# Side-chain substitutions in a minibinder against a Knr4/Smi1-like protein

The starting design was an 88-residue helical minibinder, modelled against a Knr4/Smi1-like domain-containing protein from Bacteroidota.

Target sequence: MEIKHLKELQENPKMYGYPGIINKPLTESEISRLEQLYNDGKQFPLALKELLFLAGDLCYVLEYGTHDSQRELQDYVRQILMEENKEITDPYLVIDIYGGSQFLFVYLNQGDDPIVYIARYFDKTNWIKALSYTISEYISVSIERTKQGRNPF

Starting design: GTFRLEMFFNQFIAVGFSPSMIRLIFAIFRKFVREGLEENDLVELLMDEAKFSESRSNKIAFQLQRAKNSMDSKQEVFDAIDRLVGRL

Predicted starting complex, target first:
Amino acid sequence: MEIKHLKELQENPKMYGYPGIINKPLTESEISRLEQLYNDGKQFPLALKELLFLAGDLCYVLEYGTHDSQRELQDYVRQILMEENKEITDPYLVIDIYGGSQFLFVYLNQGDDPIVYIARYFDKTNWIKALSYTISEYISVSIERTKQGRNPF
Amino acid sequence: GTFRLEMFFNQFIAVGFSPSMIRLIFAIFRKFVREGLEENDLVELLMDEAKFSESRSNKIAFQLQRAKNSMDSKQEVFDAIDRLVGRL
């Protein structure tokens, strides 16, 4: 797979300062399975496919929890939303979870390098907000923070 | 600080790991820190002793390494493990 959006992630597969922490990919077959499950068999945005191909099983600038797979992560978040009587009705995929109170996600129908959104699922109103980053921008900023000695999370 | 390890301990409980599994994970972590093992050795121990998949082992190892790196000494790690395991 030729990388267009996430070249910096491709070039930095090991966490700066922690060389034993190495990004772990998904296969194209595994990504296709996720497209079947969460996007009705339609292609994911290109930047999201690249993220999963480069670091879909482990990414040192994202939190996937202790789940055994992306499917478990995605279903876990959907279960939380259901318990909170909340729903994201457009097709989406979670890219980051944090602190048991929020997650980052992208919509699957907003172009090749979509804007990252944050969901604060125990807020009663305005619980979804667009961040000022696309996937590629968020990943690049996060990698650069680790190089500067900052915690990526 | 010990906050990162405490967060992961609470996460293990929240996702439904049994007390015996949590004790095993923390015993593996103690060995990793005590013996100065490499990161890949931690993943192998989780797979071999806890019988986790490679994917889950990589994720748990990542979290344990972040927790270790947030603490200043081996003794701080051991004290934190003893305190958290003692809650089980």

Binder helix 4 lay across a surface made largely of loops. At one end, binder S53, S55, R56 and K59 engaged an acidic patch formed by target D57, D68 and E72. Further along, binder F62 rested against target I21, L58, Y60 and F153, while binder Q63 and R66 bonded to target E63. Helices 1 and 3 touched the margins.

Nothing here was measured: the structures were predicted, and every binding outcome was inferred from them. Below, residues belong to the binder unless marked as the target's.

## 1. Q63K/Q65D

Q63K/Q65D underperformed the starting design severely in silico. Q63 had hydrogen-bonded to target E63, and Q65 had leaned on target I21. The mutant could not be placed reliably. Aspartate may suit a hydrophobic neighbour poorly, but neither substitution was tested alone.

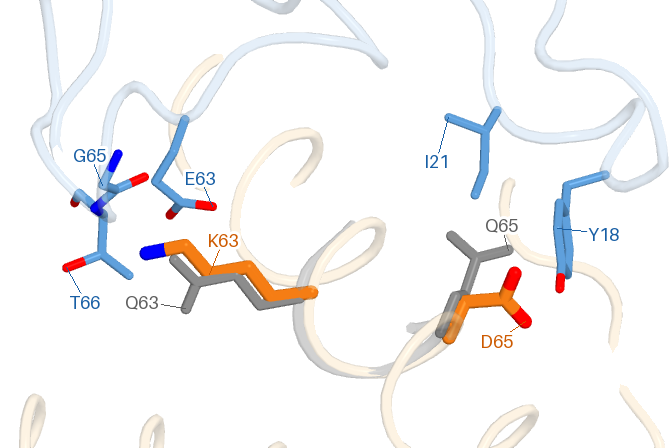
Q63K/Q65D laid onto the starting pose near target Y18, I21 and E63, with old side chains gray, new ones orange and target residues blue. Each close-up shows one of several predicted models, with close polar atoms joined by dashes; only those that persist from model to model count as bonds in the text.

## 2. S55K/R66Y

S55K/R66Y was predicted to diminish binding greatly. S55 had hydrogen-bonded to target D57 and the backbone of target D68, while R66 had formed a salt bridge with target E63. No dependable pose emerged, and disruption at either site could have been responsible.

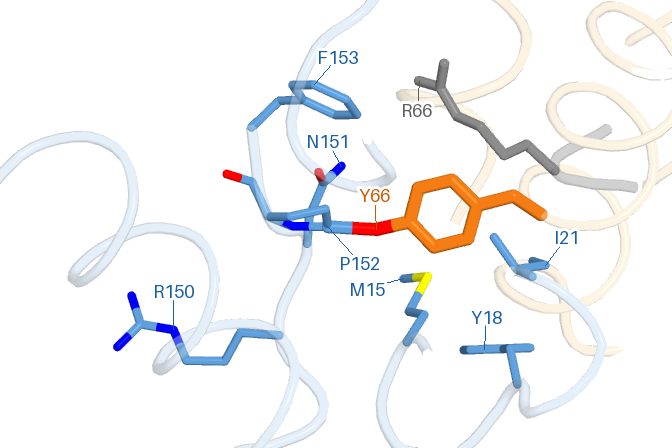
R66Y beside target M15, Y18, I21 and F153.

## 3. S55R

On its own, S55R strongly underperformed in silico, leaving the binder's placement uncertain. A positive charge might seem suited to target D57 and D68, but serine's short-range hydrogen bonds probably left little room for a long side chain. The earlier lysine mutant fitted that reading.

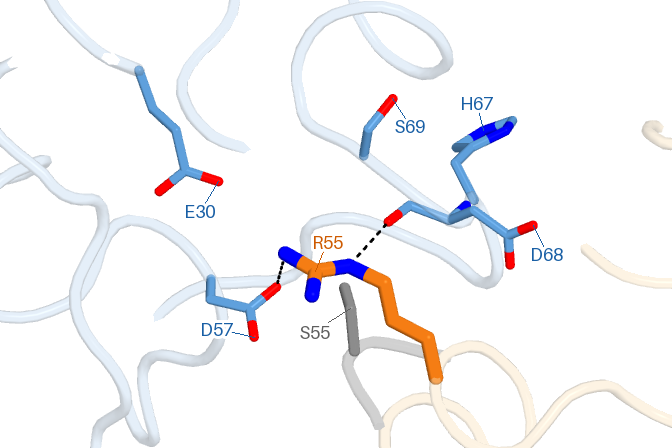
S55R near target D57, H67 and D68.

## 4. S53T/K59A

A large loss of binding was predicted for S53T/K59A, which had no reliable pose. Loop residue S53 had hydrogen-bonded to target D68. K59 had formed a salt bridge with target D57 and bonded to the backbone of target D57 and H67. Alanine can do neither, making it the likelier cause, although threonine may have contributed.

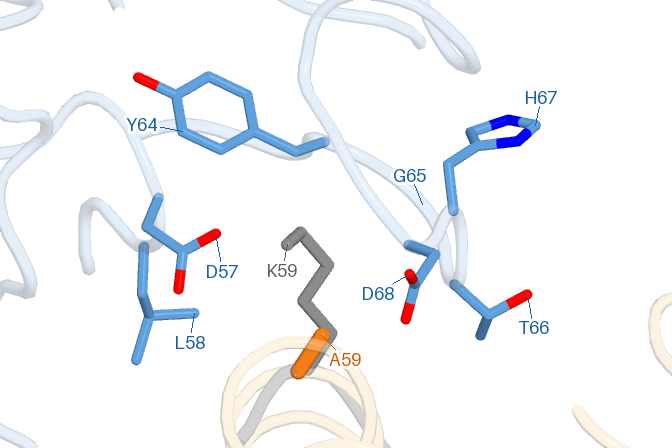
K59A overlaid on the earlier pose, among target D57, T66 and H67.

## 5. Q11E

Q11E outperformed the starting design in silico and became the working design. Both side chains, on helix 1, only grazed target G65 and T66. Elsewhere, R4 gained a salt bridge with target E63, so the benefit may have been indirect.

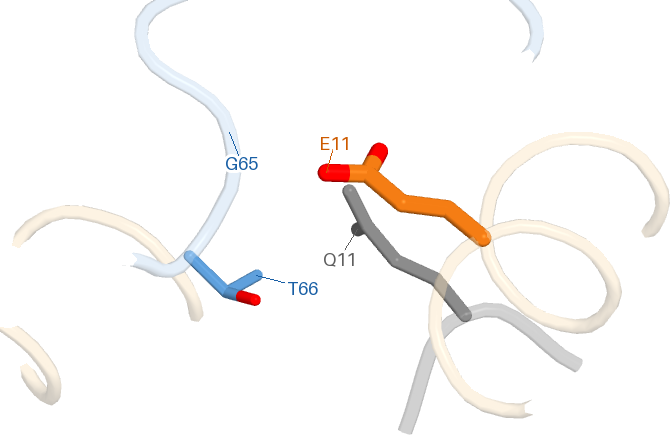
Q11E alongside target G65 and T66.

## 6. F17Y

F17Y left predicted binding about the same and was not kept. The loop phenylalanine had scarcely reached target T66, whereas tyrosine packed against it and hydrogen-bonded to its side chain and backbone. Those bonds may merely have replaced bonds to water.

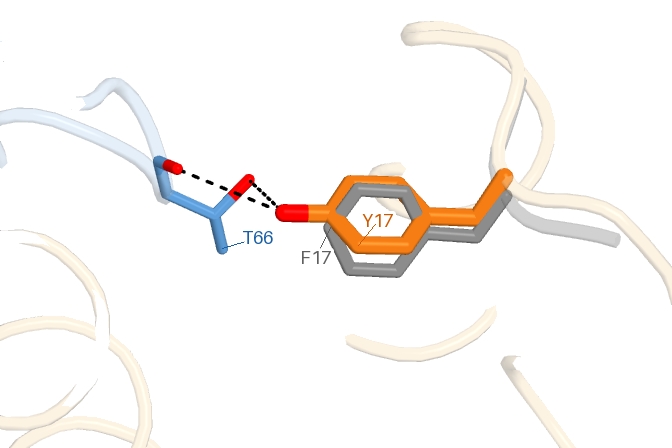
F17Y next to target T66.

## 7. R66P

R66P was predicted to diminish binding sharply, and gave no trustworthy pose. Proline cannot maintain arginine's salt bridge with target E63. It also lacks a backbone amide hydrogen, so it may have distorted helix 4.

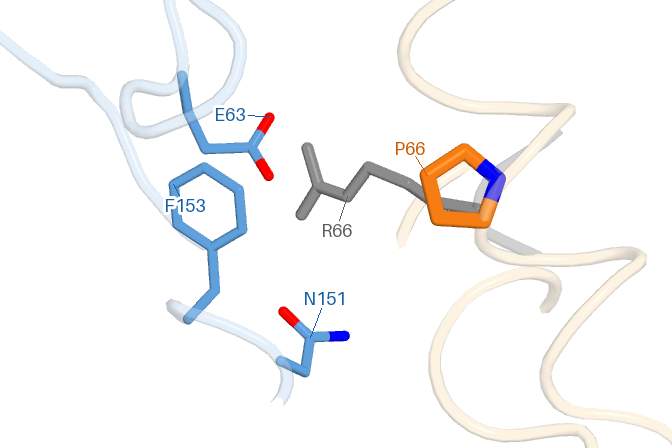
R66P superimposed on the earlier pose near target E63 and F153.

## 8. F62L

Predicted to boost binding, F62L joined the working design. Leucine, like phenylalanine, packed against target I21, L58 and Y60. Meanwhile M7, F17 and E39 gained packing with target G99, T66 and Y18, respectively, and K59 lost its packing with target T66. A smaller hydrophobic side chain perhaps let the binder settle more closely.

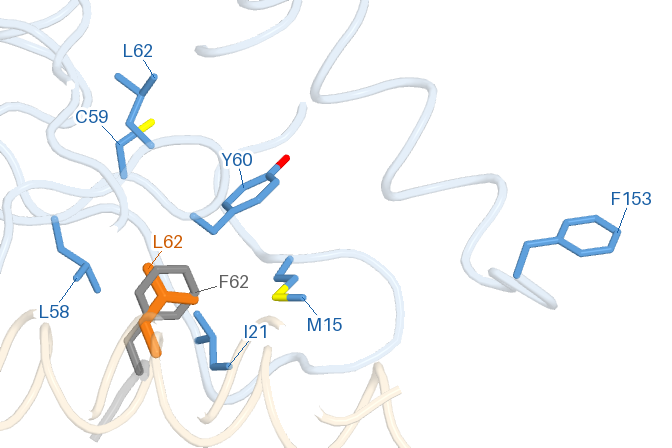
F62L among target I21, L58 and Y60.

## 9. R56G

R56G underperformed heavily in silico, and its position on the target was unresolved. Arginine had packed against target T66 and D68, bonding to the backbone of the former and forming a salt bridge with the latter. Glycine offers none of these contacts and may also have loosened helix 4.

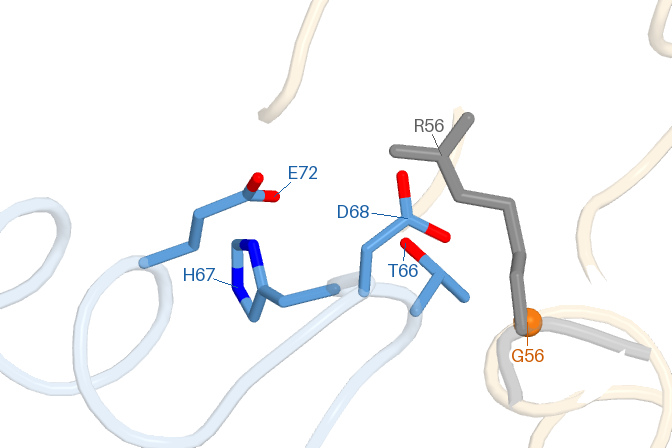
R56G laid onto the earlier pose beside target T66, D68 and E72.

## 10. S70A

Predicted binding was essentially unchanged by S70A, which was set aside. Although on helix 4, neither residue made a consistent contact with the target.

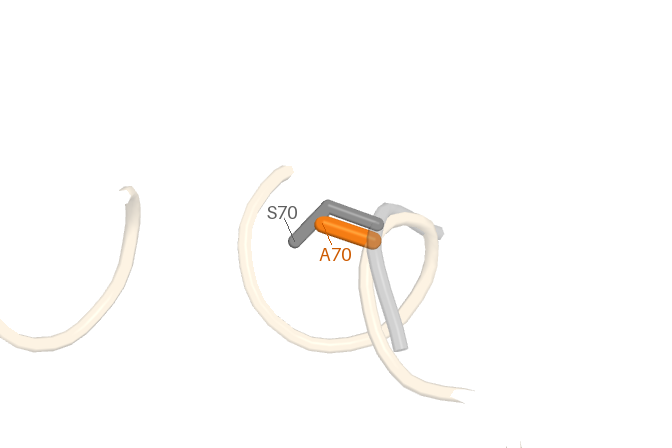
S70A, with no target residue near enough to be drawn.

## 11. E39F

E39F outperformed the working design in silico and was carried forward. On helix 3, glutamate had lain against target Y18, G20 and I21, while phenylalanine touched only the isoleucine. K59 also lost its bond to the backbone of target H67, and L62 its packing with target Y60. Despite these losses, an aromatic ring may have fitted this nonpolar edge better than a carboxylate.

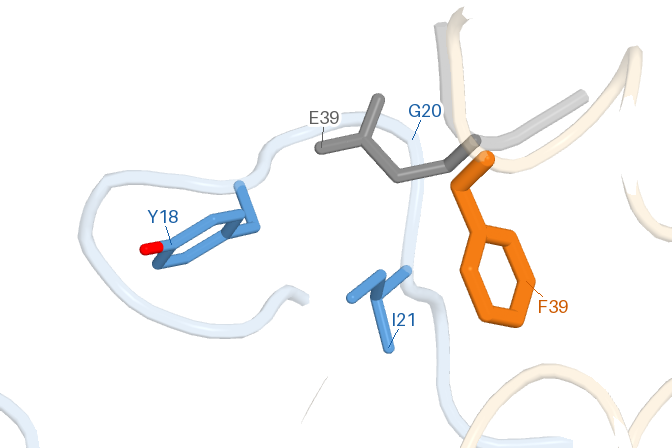
E39F facing target Y18, G20 and I21.

## 12. S53N/L62W

S53N/L62W was predicted to diminish binding by a wide margin. Asparagine lost serine's hydrogen bond to target D68. Tryptophan kept leucine's contacts with target I21 and L58 and added target M15 and Y60. K59 gained contacts, but F8, F17 and N58 lost packing, and E11 approached the like-charged target E63. The bulky ring may have displaced the binder, though its effect could not be separated from that of S53N.

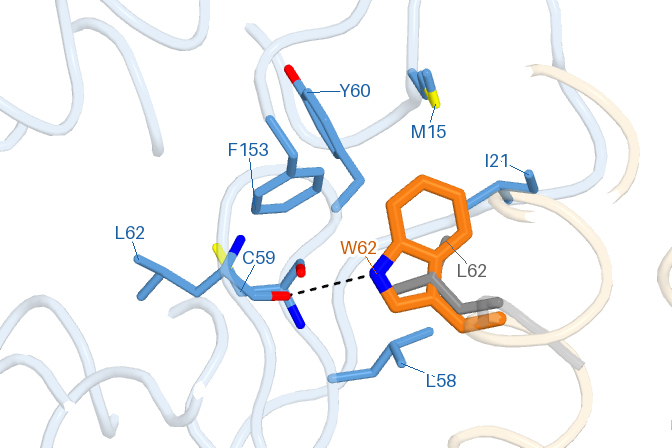
L62W among target M15, I21, L58 and Y60.

## 13. F39L

In silico, F39L greatly underperformed the working design. Leucine still packed against target I21, and K59 and Q63 even gained bonds to the target backbone. The contacts did not explain the loss, but hydrophobicity alone seemed insufficient here.

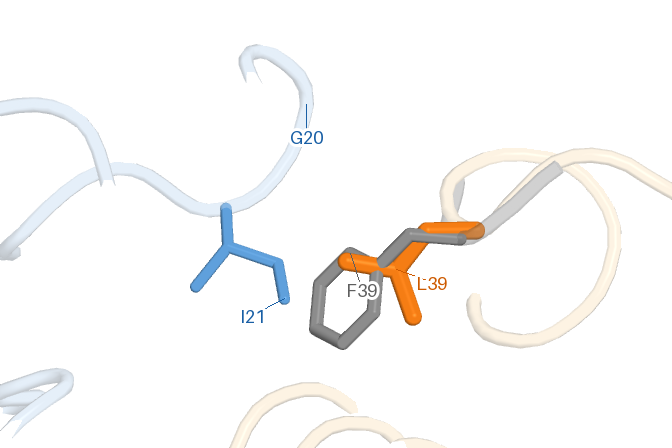
F39L beside target G20 and I21.

## 14. F12L/R66K

F12L/R66K was predicted to boost binding, and both substitutions were retained. On helix 1, leucine only brushed target T66, where phenylalanine had packed. Lysine preserved arginine's salt bridge with target E63 and its bond to the backbone of target Y60, but not the bond to that of target L62. New hydrogen bonds linked E11 to the backbone of target G100, and the A14 backbone to target Y76, while binder L62 regained target Y60. Helix 1 may have shifted favorably, but neither substitution could be credited alone.

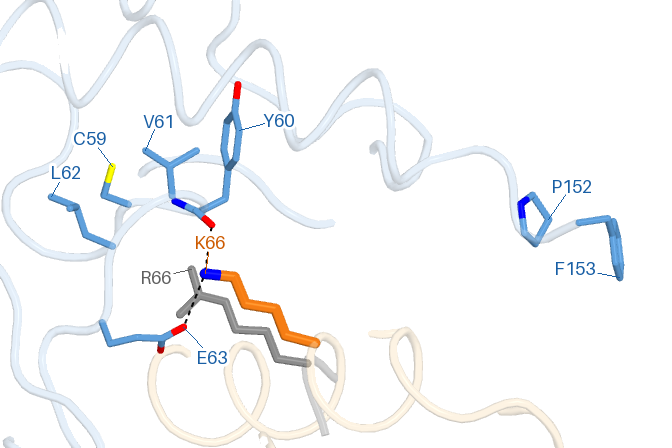
R66K near target Y60, L62 and E63.

## 15. R56L

R56L made little difference in silico and was not adopted. Leucine gave up arginine's bond to the backbone of target T66 and its salt bridge, by then with target E72, yet packed against target T66, H67 and D68. K68 and K74 also reached target F153. Together with R56G, this suggested that packing or helix stability mattered more than charge.

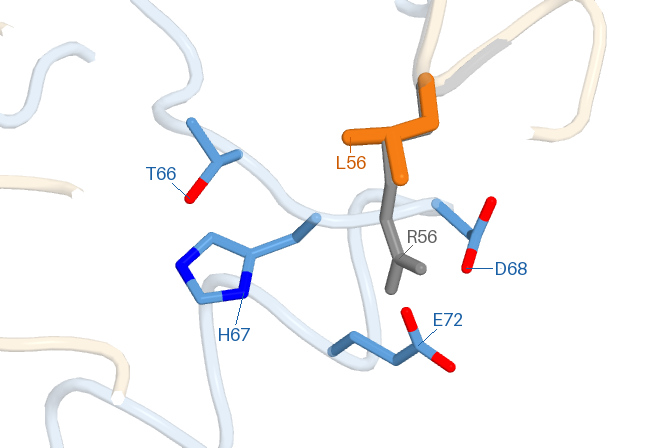
R56L alongside target T66, H67, D68 and E72.

## 16. E11Y

With E11Y, predicted binding stayed roughly level, so glutamate remained. Tyrosine exchanged the bond to the backbone of target G100 for one to target H67, and spread across target G65, T66, Y76, I97 and G100. The gains may have offset the loss, implying that negative charge was not essential here.

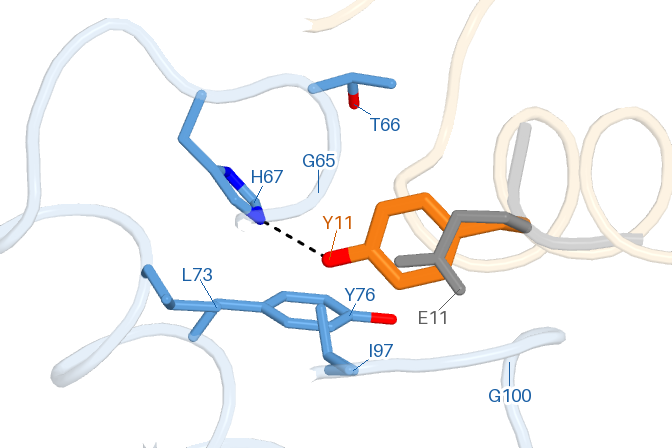
E11Y among target H67, Y76, I97 and G100.

## The resulting design

The best design carried Q11E/F12L/E39F/F62L/R66K. It far outperformed the starting design in silico, and its interface was predicted with confidence.

Final sequence: GTFRLEMFFNELIAVGFSPSMIRLIFAIFRKFVREGLEFNDLVELLMDEAKFSESRSNKIALQLQKAKNSMDSKQEVFDAIDRLVGRL

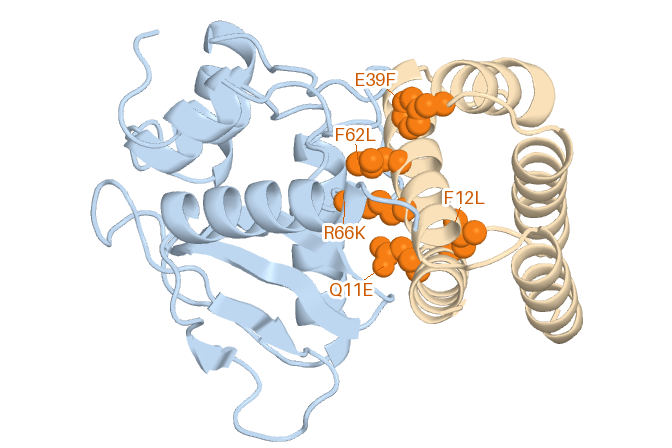
The final complex, with the target pale blue, the binder pale orange and side chains that differ from the start as orange spheres.

## What the target wants from a binder

The predictions favored an interface carried by helix 4. At target D57 and D68, they favored small hydrogen-bonding serines at binder positions 53 and 55 and lysine at 59, although only 55 was varied alone. Position 56 accepted arginine or leucine, both able to pack along the target loop. Leucine did best at 62, against target L58 and Y60, and a positive side chain at 66 complemented target E63.

At the margins, phenylalanine was preferred at 39, beside target I21. Glutamate and tyrosine served about equally at 11, and leucine at 12 was favored in combination with lysine at 66.

The predictions argued against long basic residues at 55, glycine at 56, proline at 66 and leucine at 39. They also disfavored Q63K/Q65D, S55K/R66Y, S53T/K59A and S53N/L62W as pairs. Side-chain size and shape appeared to matter more than simply adding contacts.